# Antibody replacements against a bacterial HTH HARE-type domain-containing protein

The target was a bacterial HTH HARE-type domain-containing protein: MPDNIRDELLDILEAVSEAQLRTIRKLRTPQTRQSSEGERSSERMSQIDMVHNILESARQPLHIADILQLVSKKFGVDLDRESVVSALAKRVARKDRFVRTGPNTFALLSER

The starting antibody Fv, with each chain numbered sequentially, was: VH: QITLKESGPTLVKPTQTLTLTCTVSGFSLTDNAVHWIRQPPGKALEWLGVIYWNDDKVYNAAFMSRLTITKDNSKNQVVLTMNNMDPVDTATYYCARYKERISGLAYWGQGTLVTVSS VL: DIQMTQSPSSLSASVGDRVTITCKASQDVDNDLAWYQQKPGKAPKLLIYDASNRYTGVPDRFSGSGYGTDFTFTISSLQPEDIATYFCQQDWVEHDTFGQGTKLEIK

A model of the two together, with the target as the first chain:
């Protein structure tokens, strides 16, 4: 197998495994079990959750182009760049988990 | 306890400038954004604008020519100024805040009805 | 602007009925959607955030679902105190927009 194909498959497996772990953690909490009736969003990662996951794994600032490429590789979805930048900019302005470190470049907000 | 409270005149004449103050407690304006929303009687809520912790502002395009939002972090006050009031601007005016990391305005003031009439 | 269209604009139901209200966004808002209850003369009260999560203290009979553009709000068993107007609101972009509201009355 060519190395770039193998790396792509490993990235996909990592993304699937991380999503499965998140679901398992939710199921282990009493609140997650108590709220599972009629809840559908817990089975699907939001776009912001995917971006958060990418930045969490990278542990460094990433340009939006790299974020979207990694989301595509890990989660198999092609997010709309302008929409995601707008949503991130709003969250940066609210200090909601994200910071802007440069032009179209984002990282996770430190909890200190 | 997080609270927001709107205060200001309840009657304004056409063409006058409205100034409303949102006084906040239980959180810091250096860490949180405050939104202004209004509701004409019997009608839908209209988002007016927001002021962020770093003093950045975003206004609804329909109002931006006559709307200004400012704040004083030390006084815990956010101020809405709207020029050239008209009877159609009669509404209950609210200030509100999102809770951290959720898509929901969890904290609202009680609202203040502003009537614009001659 | 992202337009939010609610349906129906009003409805009347009996105590114990299942009530369903829908909200459609003019473009994809992910799961950044909230539902509010507003009683006459009061500020809106947050019921559902992130499309499907009940806010603190909200009874189990209130629920939400949906993703993207099509969202549903449900009261599983209507109670007399649920008389109110209900609004959806998107929070995907900074210009927040609200649905026109659904007035709920009890027969």
């Amino acid at each position: 197998m060519p190395d770039n194909i193998r790396d792509e498959l490993l990235d996909i497996l990592e993304a699937v495994s991380e999503a499965q772990l998140r679901t398992i953690r939710k199921l282990r909490t009493p609140q997650t079990r108590q709220s599972s009736e009629g809840e559908r969003s817990s089975e699907r990662m939001s776009q912001i959750d995917m971006v958060h996951n990418i930045l969490e794994s990278a542990r460094q600032p990433l340009h939006i182009a790299d974020i979207l490429q990694l989301v595509s590789k890990k989660f198999g979805v092609d997010l709309d760049r302008e929409s995601v930048v707008s949503a991130l900019a709003k969250r940066v302005a609210r200090k909601d988990r994200f910071v802007r470190t440069g032009p179209n470049t984002f990282a996770l907000l430190s909890e200190r | 306890q997080i609270t927001l409270k709107e205060s200001g005149p309840t009657l304004v004449k056409p063409t006058q400038t409205l100034t409303l103050t949102c006084t906040v407690s239980g959180f810091s304006l250096t860490d949180n954004a405050v939104h202004w929303i209004r509701q004409p009687p019997g009608k839908a809520l209209e988002w007016l604008g927001v002021i962020y912790w770093n003093d950045d502002k975003v206004y609804n395009a329909a109002f931006m020519s006559r709307l200004t939002i400012t704040k004083d972090n030390s006084k815990n006050q956010v101020v809405l100024t709207m020029n050239n009031m008209d009877p159609v601007d009669t509404a209950t005016y609210y200030c509100a805040r999102y809770k951290e990391r959720i898509s929901g305005l969890a904290y609202w003031g009680q609202g203040t009805l502003v009537t614009v009439s001659s | 602007d992202i337009q939010m269209t609610q349906s129906p604009s009003s409805l009347s139901a009996s105590v114990g009925d299942r009530v369903t209200i829908t909200c459609k966004a003019s473009q994809d808002v992910d799961n950044d959607l909230a539902w509010y209850q507003q009683k006459p003369g009061k500020a809106p009260k947050l019921l559902i955030y992130d499309a499907s999560n009940r806010y603190t203290g909200v009874p189990d009979r209130f629920s939400g679902s949906g993703y993207g553009t099509d969202f549903t709000f449900t009261i599983s068993s209507l109670q007399p105190e649920d008389i109110a107007t209900y609004f959806c609101q998107q929070d995907w972009v900074e210009h927040d927009t609200f649905g026109q509201g659904t007035k709920l009355e009890i027969k």

All structures and binding effects were predicted from computer models, not measured.

## The light-chain loops and heavy-chain CDR-H1

The first mutant combined heavy-chain Asn32 to Tyr with light-chain Val93 to Ser, and it was predicted to bind more tightly. Heavy-chain position 32 made no lasting contact before or after. In CDR-L3, Val93 had only grazed the target's Ser86 and Lys90, whereas Ser93 hydrogen-bonded to Lys90 through its backbone.

The pose also shifted. Light-chain Asp30, Tyr67 and Glu94 gained contacts with target Gln47, Ser46 and Ala89, respectively. Heavy-chain Asp31 lost its salt bridge to target Lys95, and light-chain Trp92 its backbone bond to Lys90. This reseating may explain the gain, though neither replacement could be credited alone. Both were carried forward.

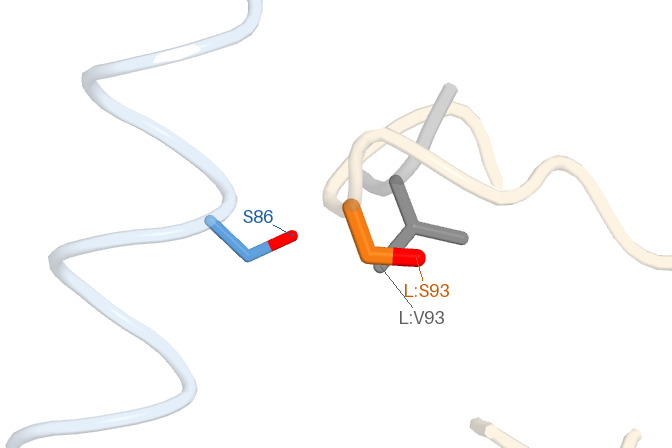
Light-chain Val93 to Ser near target Ser86, with the old side chain gray, the new one orange and the target's residues blue. The close-ups each come from a single predicted structure, whose polar contacts are dashed; a bond that most other predictions lack is treated as absent in the text.

Heavy-chain Thr30 to Asp with light-chain Asp30 to Tyr came out far behind the best design so far in the prediction. Thr30 had merely brushed target Lys95, but light-chain Asp30, in CDR-L1, had nestled against target Ser46 and Gln47 and hydrogen-bonded to the latter. A bulky ring may fit that polar site poorly, although the mutant gave no reliable pose to check.

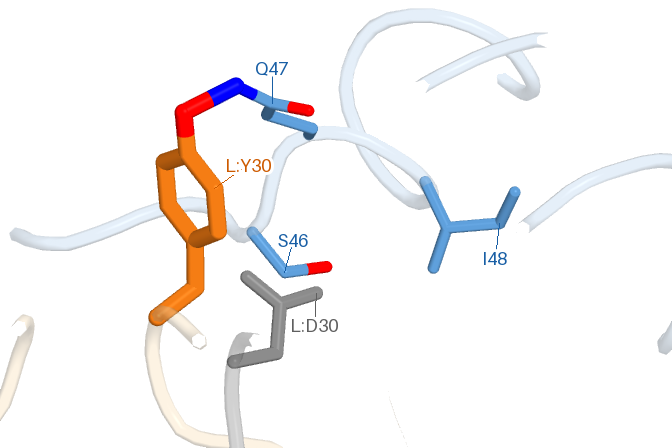
Light-chain Asp30 to Tyr beside target Ser46, Gln47 and Ile48.

The modelled interaction got weaker with heavy-chain Thr30 to Tyr plus light-chain Asp91 to Tyr. The threonine was peripheral, while Asp91, in CDR-L3, had formed salt bridges with target Lys90 and Arg94. The new contacts were uncertain, but losing that negative charge seemed the likelier cause.

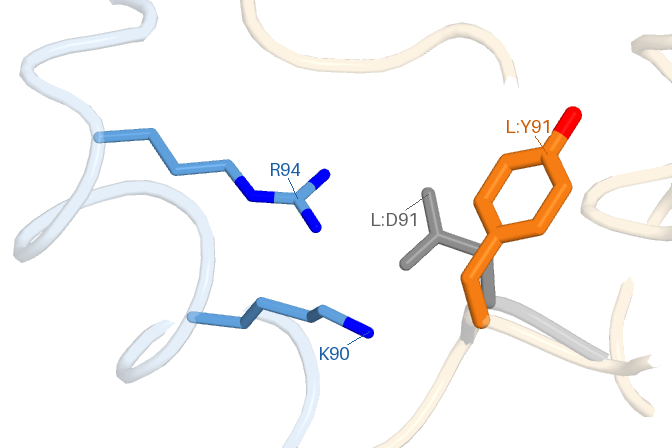
Light-chain Asp91 to Tyr, overlaid on the earlier pose with target Lys90 and Arg94.

The light-chain replacements Val29 to Ile, Trp92 to Lys and Ser93 to Thr were together predicted to be very harmful. Val29 had no persistent contact, and Ser93 bonded through its backbone. Trp92, however, had lain against target Gln47, Ile48 and Ala87 and hydrogen-bonded to Ser83. A flexible, positive lysine probably could not stand in for that broad ring on a basic surface, though the mutant could not be placed with confidence.

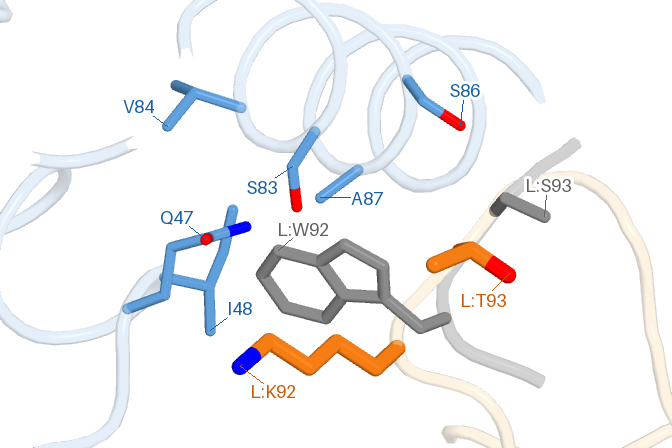
Light-chain Trp92 to Lys and Ser93 to Thr near target Gln47, Ile48, Ser83, Ser86 and Ala87.

Light-chain Glu94 to Asp, on its own, made the modelled interaction much weaker. Glu94 had rested against Ser86, Ala89 and Lys90 on a target helix, with its own backbone bonded to Ser86. No dependable pose emerged, but aspartate keeps the charge and is one methylene shorter, so reach and packing probably mattered.

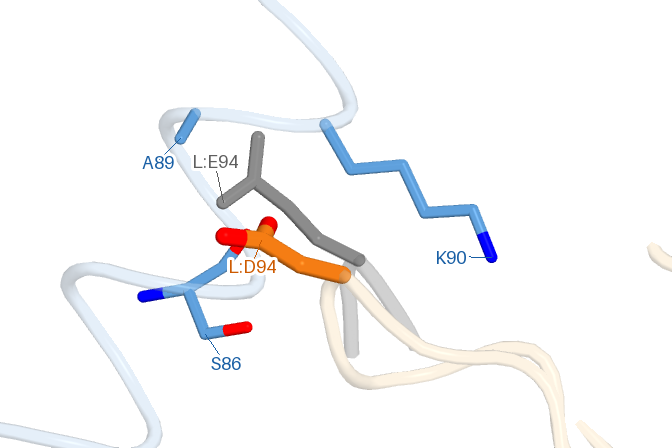
Light-chain Glu94 to Asp, overlaid on the earlier pose with target Ser86, Ala89 and Lys90.

## Both chains around the target's basic helix

With heavy-chain Tyr52 to Lys, the antibody was predicted to bind more weakly. This CDR-H2 tyrosine had covered target Ala93. Where lysine would sit was unclear, but an aromatic face plausibly suits alanine's methyl group better than a charged chain does.

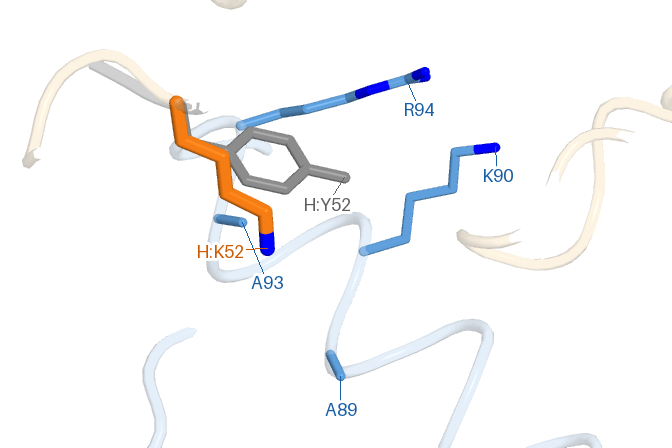
Heavy-chain Tyr52 to Lys, overlaid on the earlier pose around target Ala93 and Arg94.

The next mutant joined heavy-chain Thr30 to Ala with light-chain Asp30 to Tyr and Ser93 to Arg, and it fell far behind in the prediction. It again removed the aspartate bonded to target Gln47, and it added positive charge near target Lys90. Either seemed costlier than losing the threonine's glancing contact, but the geometry was unresolved.

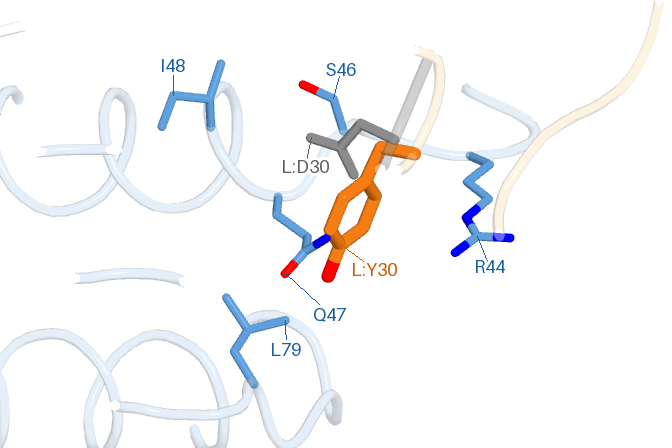
Light-chain Asp30 to Tyr, overlaid on the earlier pose near target Arg44, Ser46, Gln47 and Ile48.

Light-chain Asp91 to Trp, made alone, was predicted to be harmful. The model could not settle on a pose, but tryptophan, like tyrosine, cannot form salt bridges with target Lys90 and Arg94. Lost charge, added bulk or both could account for the results at this position.

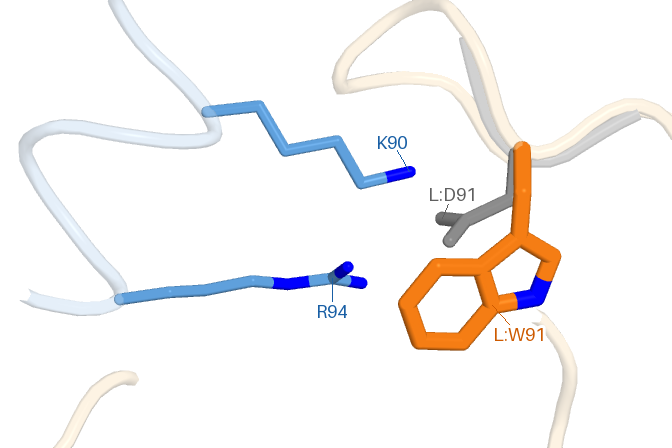
Light-chain Asp91 to Trp, overlaid on the earlier pose with target Lys90 and Arg94.

Heavy-chain Tyr98 to Lys made the modelled interaction much stronger and became part of the best design so far. In CDR-H3, both the old and new side chains leaned on target Arg94. Lysine also brought a positive charge close to that arginine, which would ordinarily be unfavorable, so the contacts did not explain the gain.

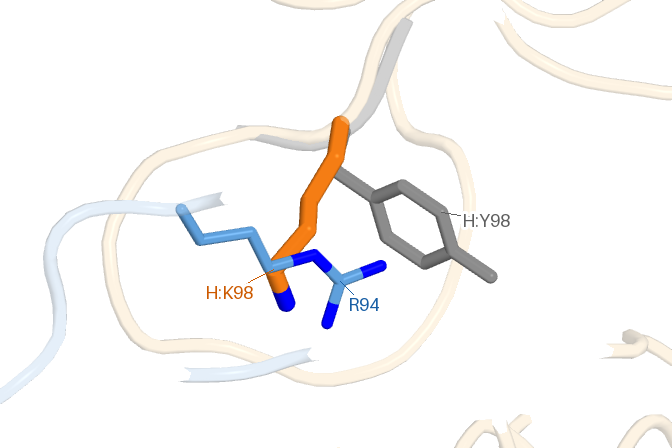
Heavy-chain Tyr98 to Lys beside target Arg94, with the two binders superimposed.

The mutant carrying heavy-chain Tyr52 to Gln was predicted to bind far more weakly. Glutamine still touched target Ala93, as tyrosine had. Taken with the lysine result at this position, that suggested the ring's breadth or rigidity mattered more than simply making contact.

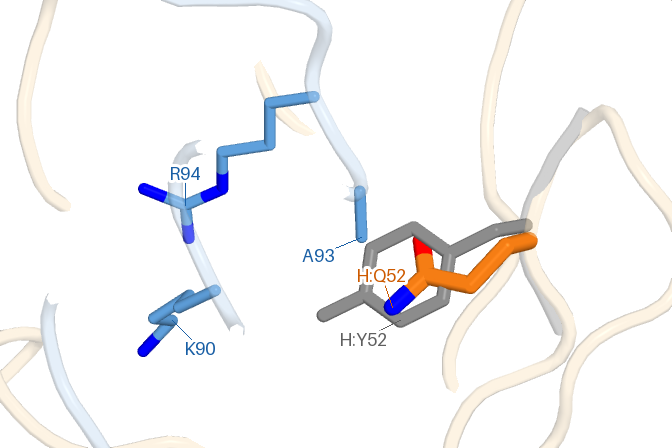
Heavy-chain Tyr52 to Gln near target Lys90, Ala93 and Arg94.

Light-chain Trp92 to Ala greatly weakened the modelled interaction. In the best design so far, the indole lay against target Arg91 as well as Gln47, Ile48 and Ala87, and it still bonded to Ser83. The mutant had no trustworthy pose, but a methyl group would presumably leave most of that surface uncovered.

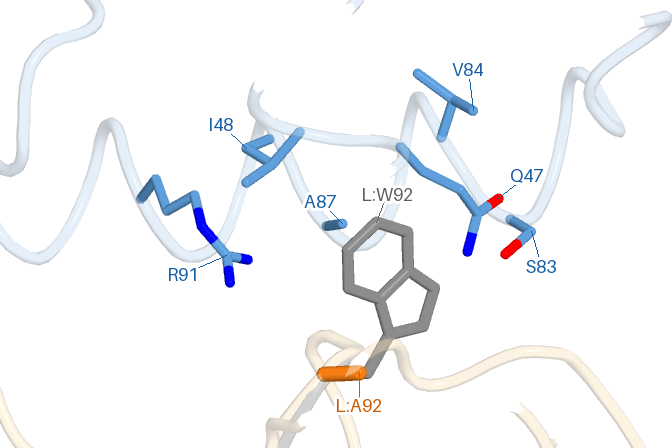
Light-chain Trp92 to Ala, overlaid on the earlier pose among target Gln47, Ile48, Ser83, Ala87 and Arg91.

Heavy-chain Lys98 to Asn with heavy-chain Glu100 to Asp was predicted to be strongly harmful. Asn98 only skimmed target Arg94, where lysine had packed, and neither acid at position 100 engaged the target steadily. Heavy-chain Ile102 gained a hydrogen bond from its backbone to Arg94. Looser packing on that arginine may have contributed, but the replacements' effects could not be separated.

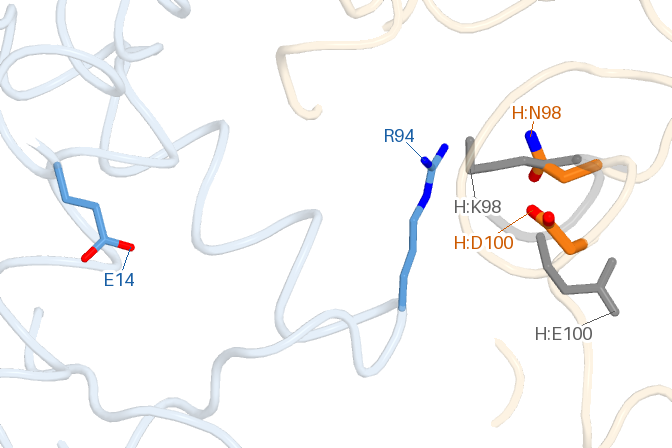
Heavy-chain Lys98 to Asn and Glu100 to Asp with target Glu14 and Arg94.

## The Gln47 and Arg91 patch, and the heavy-chain loops

Combining heavy-chain Tyr52 to Met with light-chain Asp30 to Ser and Asp32 to Val left the modelled interaction far weaker. Tyr52 had covered target Ala93, Asp30 had bonded to the backbone of target Gln47 and Ile48, and Asp32 had formed a salt bridge with target Arg91. Valine cannot make that bridge, but without a credible new pose, any of the replacements could have been responsible.

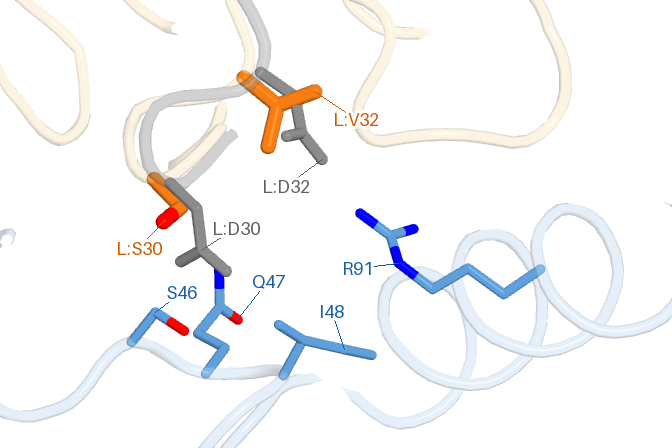
Light-chain Asp30 to Ser and Asp32 to Val, overlaid on the earlier pose with target Ser46, Gln47, Ile48 and Arg91.

Heavy-chain Lys98 to Glu, together with light-chain Asp30 to His and Trp92 to Phe, came out far behind in the prediction. Glutamate might have been expected to complement target Arg94. However, histidine lacks the carboxylate suited to the backbone at target Gln47 and Ile48, and phenylalanine's ring cannot keep the hydrogen bond to Ser83. The pose was uncertain, as was each replacement's share of the loss.

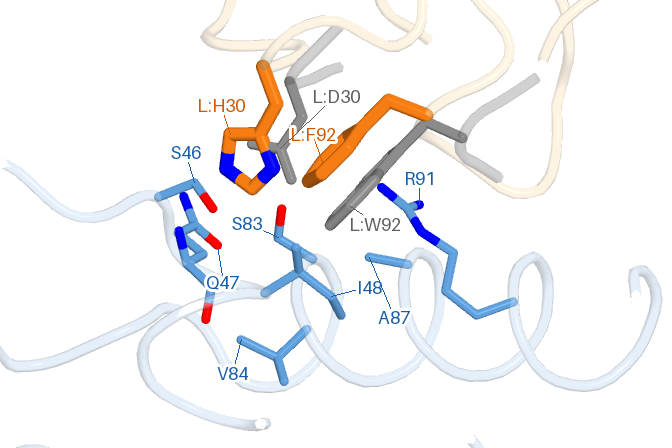
Light-chain Trp92 to Phe and Asp30 to His near target Ser46, Gln47, Ile48, Ser83 and Ala87.

Light-chain Trp92 to Tyr left predicted binding about the same. Tyrosine still packed against target Ile48 and Ala87. It gave up the Ser83 bond but hydrogen-bonded to Gln47 and, through its own backbone, to Arg91. Nearby, light-chain Tyr67 gained a bond to the backbone of target Ser46, while light-chain Glu94 lost its packing against Ala89. Another aromatic able to hydrogen-bond apparently sufficed, though the best design so far kept Trp92.

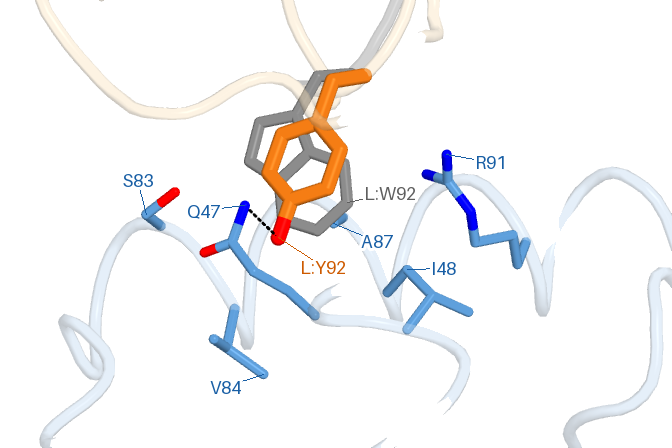
Light-chain Trp92 to Tyr among target Gln47, Ile48, Ser83, Ala87 and Arg91.

The heavy-chain replacements Ala33 to Gly, Lys98 to Asn and Arg101 to Ser together came out ahead in the prediction and were kept. Neither position 33 in CDR-H1 nor position 101 in CDR-H3 held a steady contact just before or after. Asn98 this time packed against target Arg94, as lysine had. Its smaller neighbors may have let the loops settle differently than in the Asp100 mutant, but the contacts did not reveal the source of the gain.

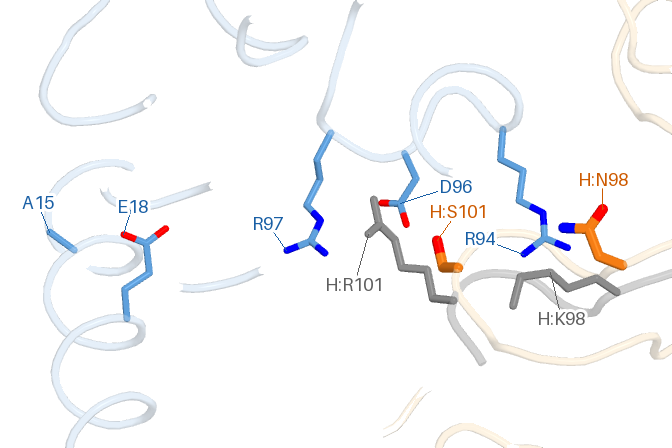
Heavy-chain Lys98 to Asn and Arg101 to Ser with target Arg94, Asp96 and Arg97.

## The whole interface

That last mutant was the best overall and was predicted to bind far more tightly than the starting antibody. It carried heavy-chain Asn32 to Tyr, Ala33 to Gly, Tyr98 to Asn and Arg101 to Ser, plus light-chain Val93 to Ser, and its interface was modelled with confidence.

Its sequence was: VH: QITLKESGPTLVKPTQTLTLTCTVSGFSLTDYGVHWIRQPPGKALEWLGVIYWNDDKVYNAAFMSRLTITKDNSKNQVVLTMNNMDPVDTATYYCARNKESISGLAYWGQGTLVTVSS VL: DIQMTQSPSSLSASVGDRVTITCKASQDVDNDLAWYQQKPGKAPKLLIYDASNRYTGVPDRFSGSGYGTDFTFTISSLQPEDIATYFCQQDWSEHDTFGQGTKLEIK

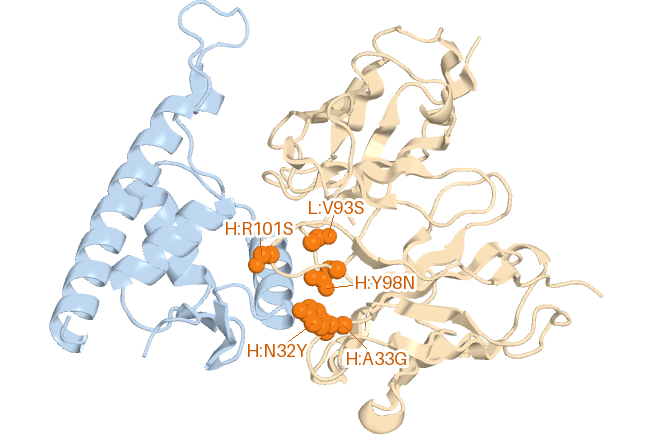
The final complex, with the target pale blue, the antibody pale orange and the side chains that differ from the start as orange spheres.

The predictions favored an acidic light chain facing the target's basic helix: Asp91 paired with target Lys90 and Arg94, Asp32 with Arg91, and Asp96 with Lys90. They also favored light-chain Asp30 against target Gln47 and Ile48, tryptophan or tyrosine at light-chain 92, and glutamate's full length at light-chain 94. Light-chain Ser93 contributed a backbone bond, though it was never tested alone.

On the heavy chain, they favored Tyr52 over target Ala93, alongside the unvaried Trp53. Heavy-chain position 98 did best packed against target Arg94, as lysine or, depending on its neighbors, asparagine. The predictions argued against shortening light-chain Glu94, putting bulky rings in place of light-chain Asp30 or Asp91, and removing the aromatic ring at light-chain 92 or heavy-chain 52.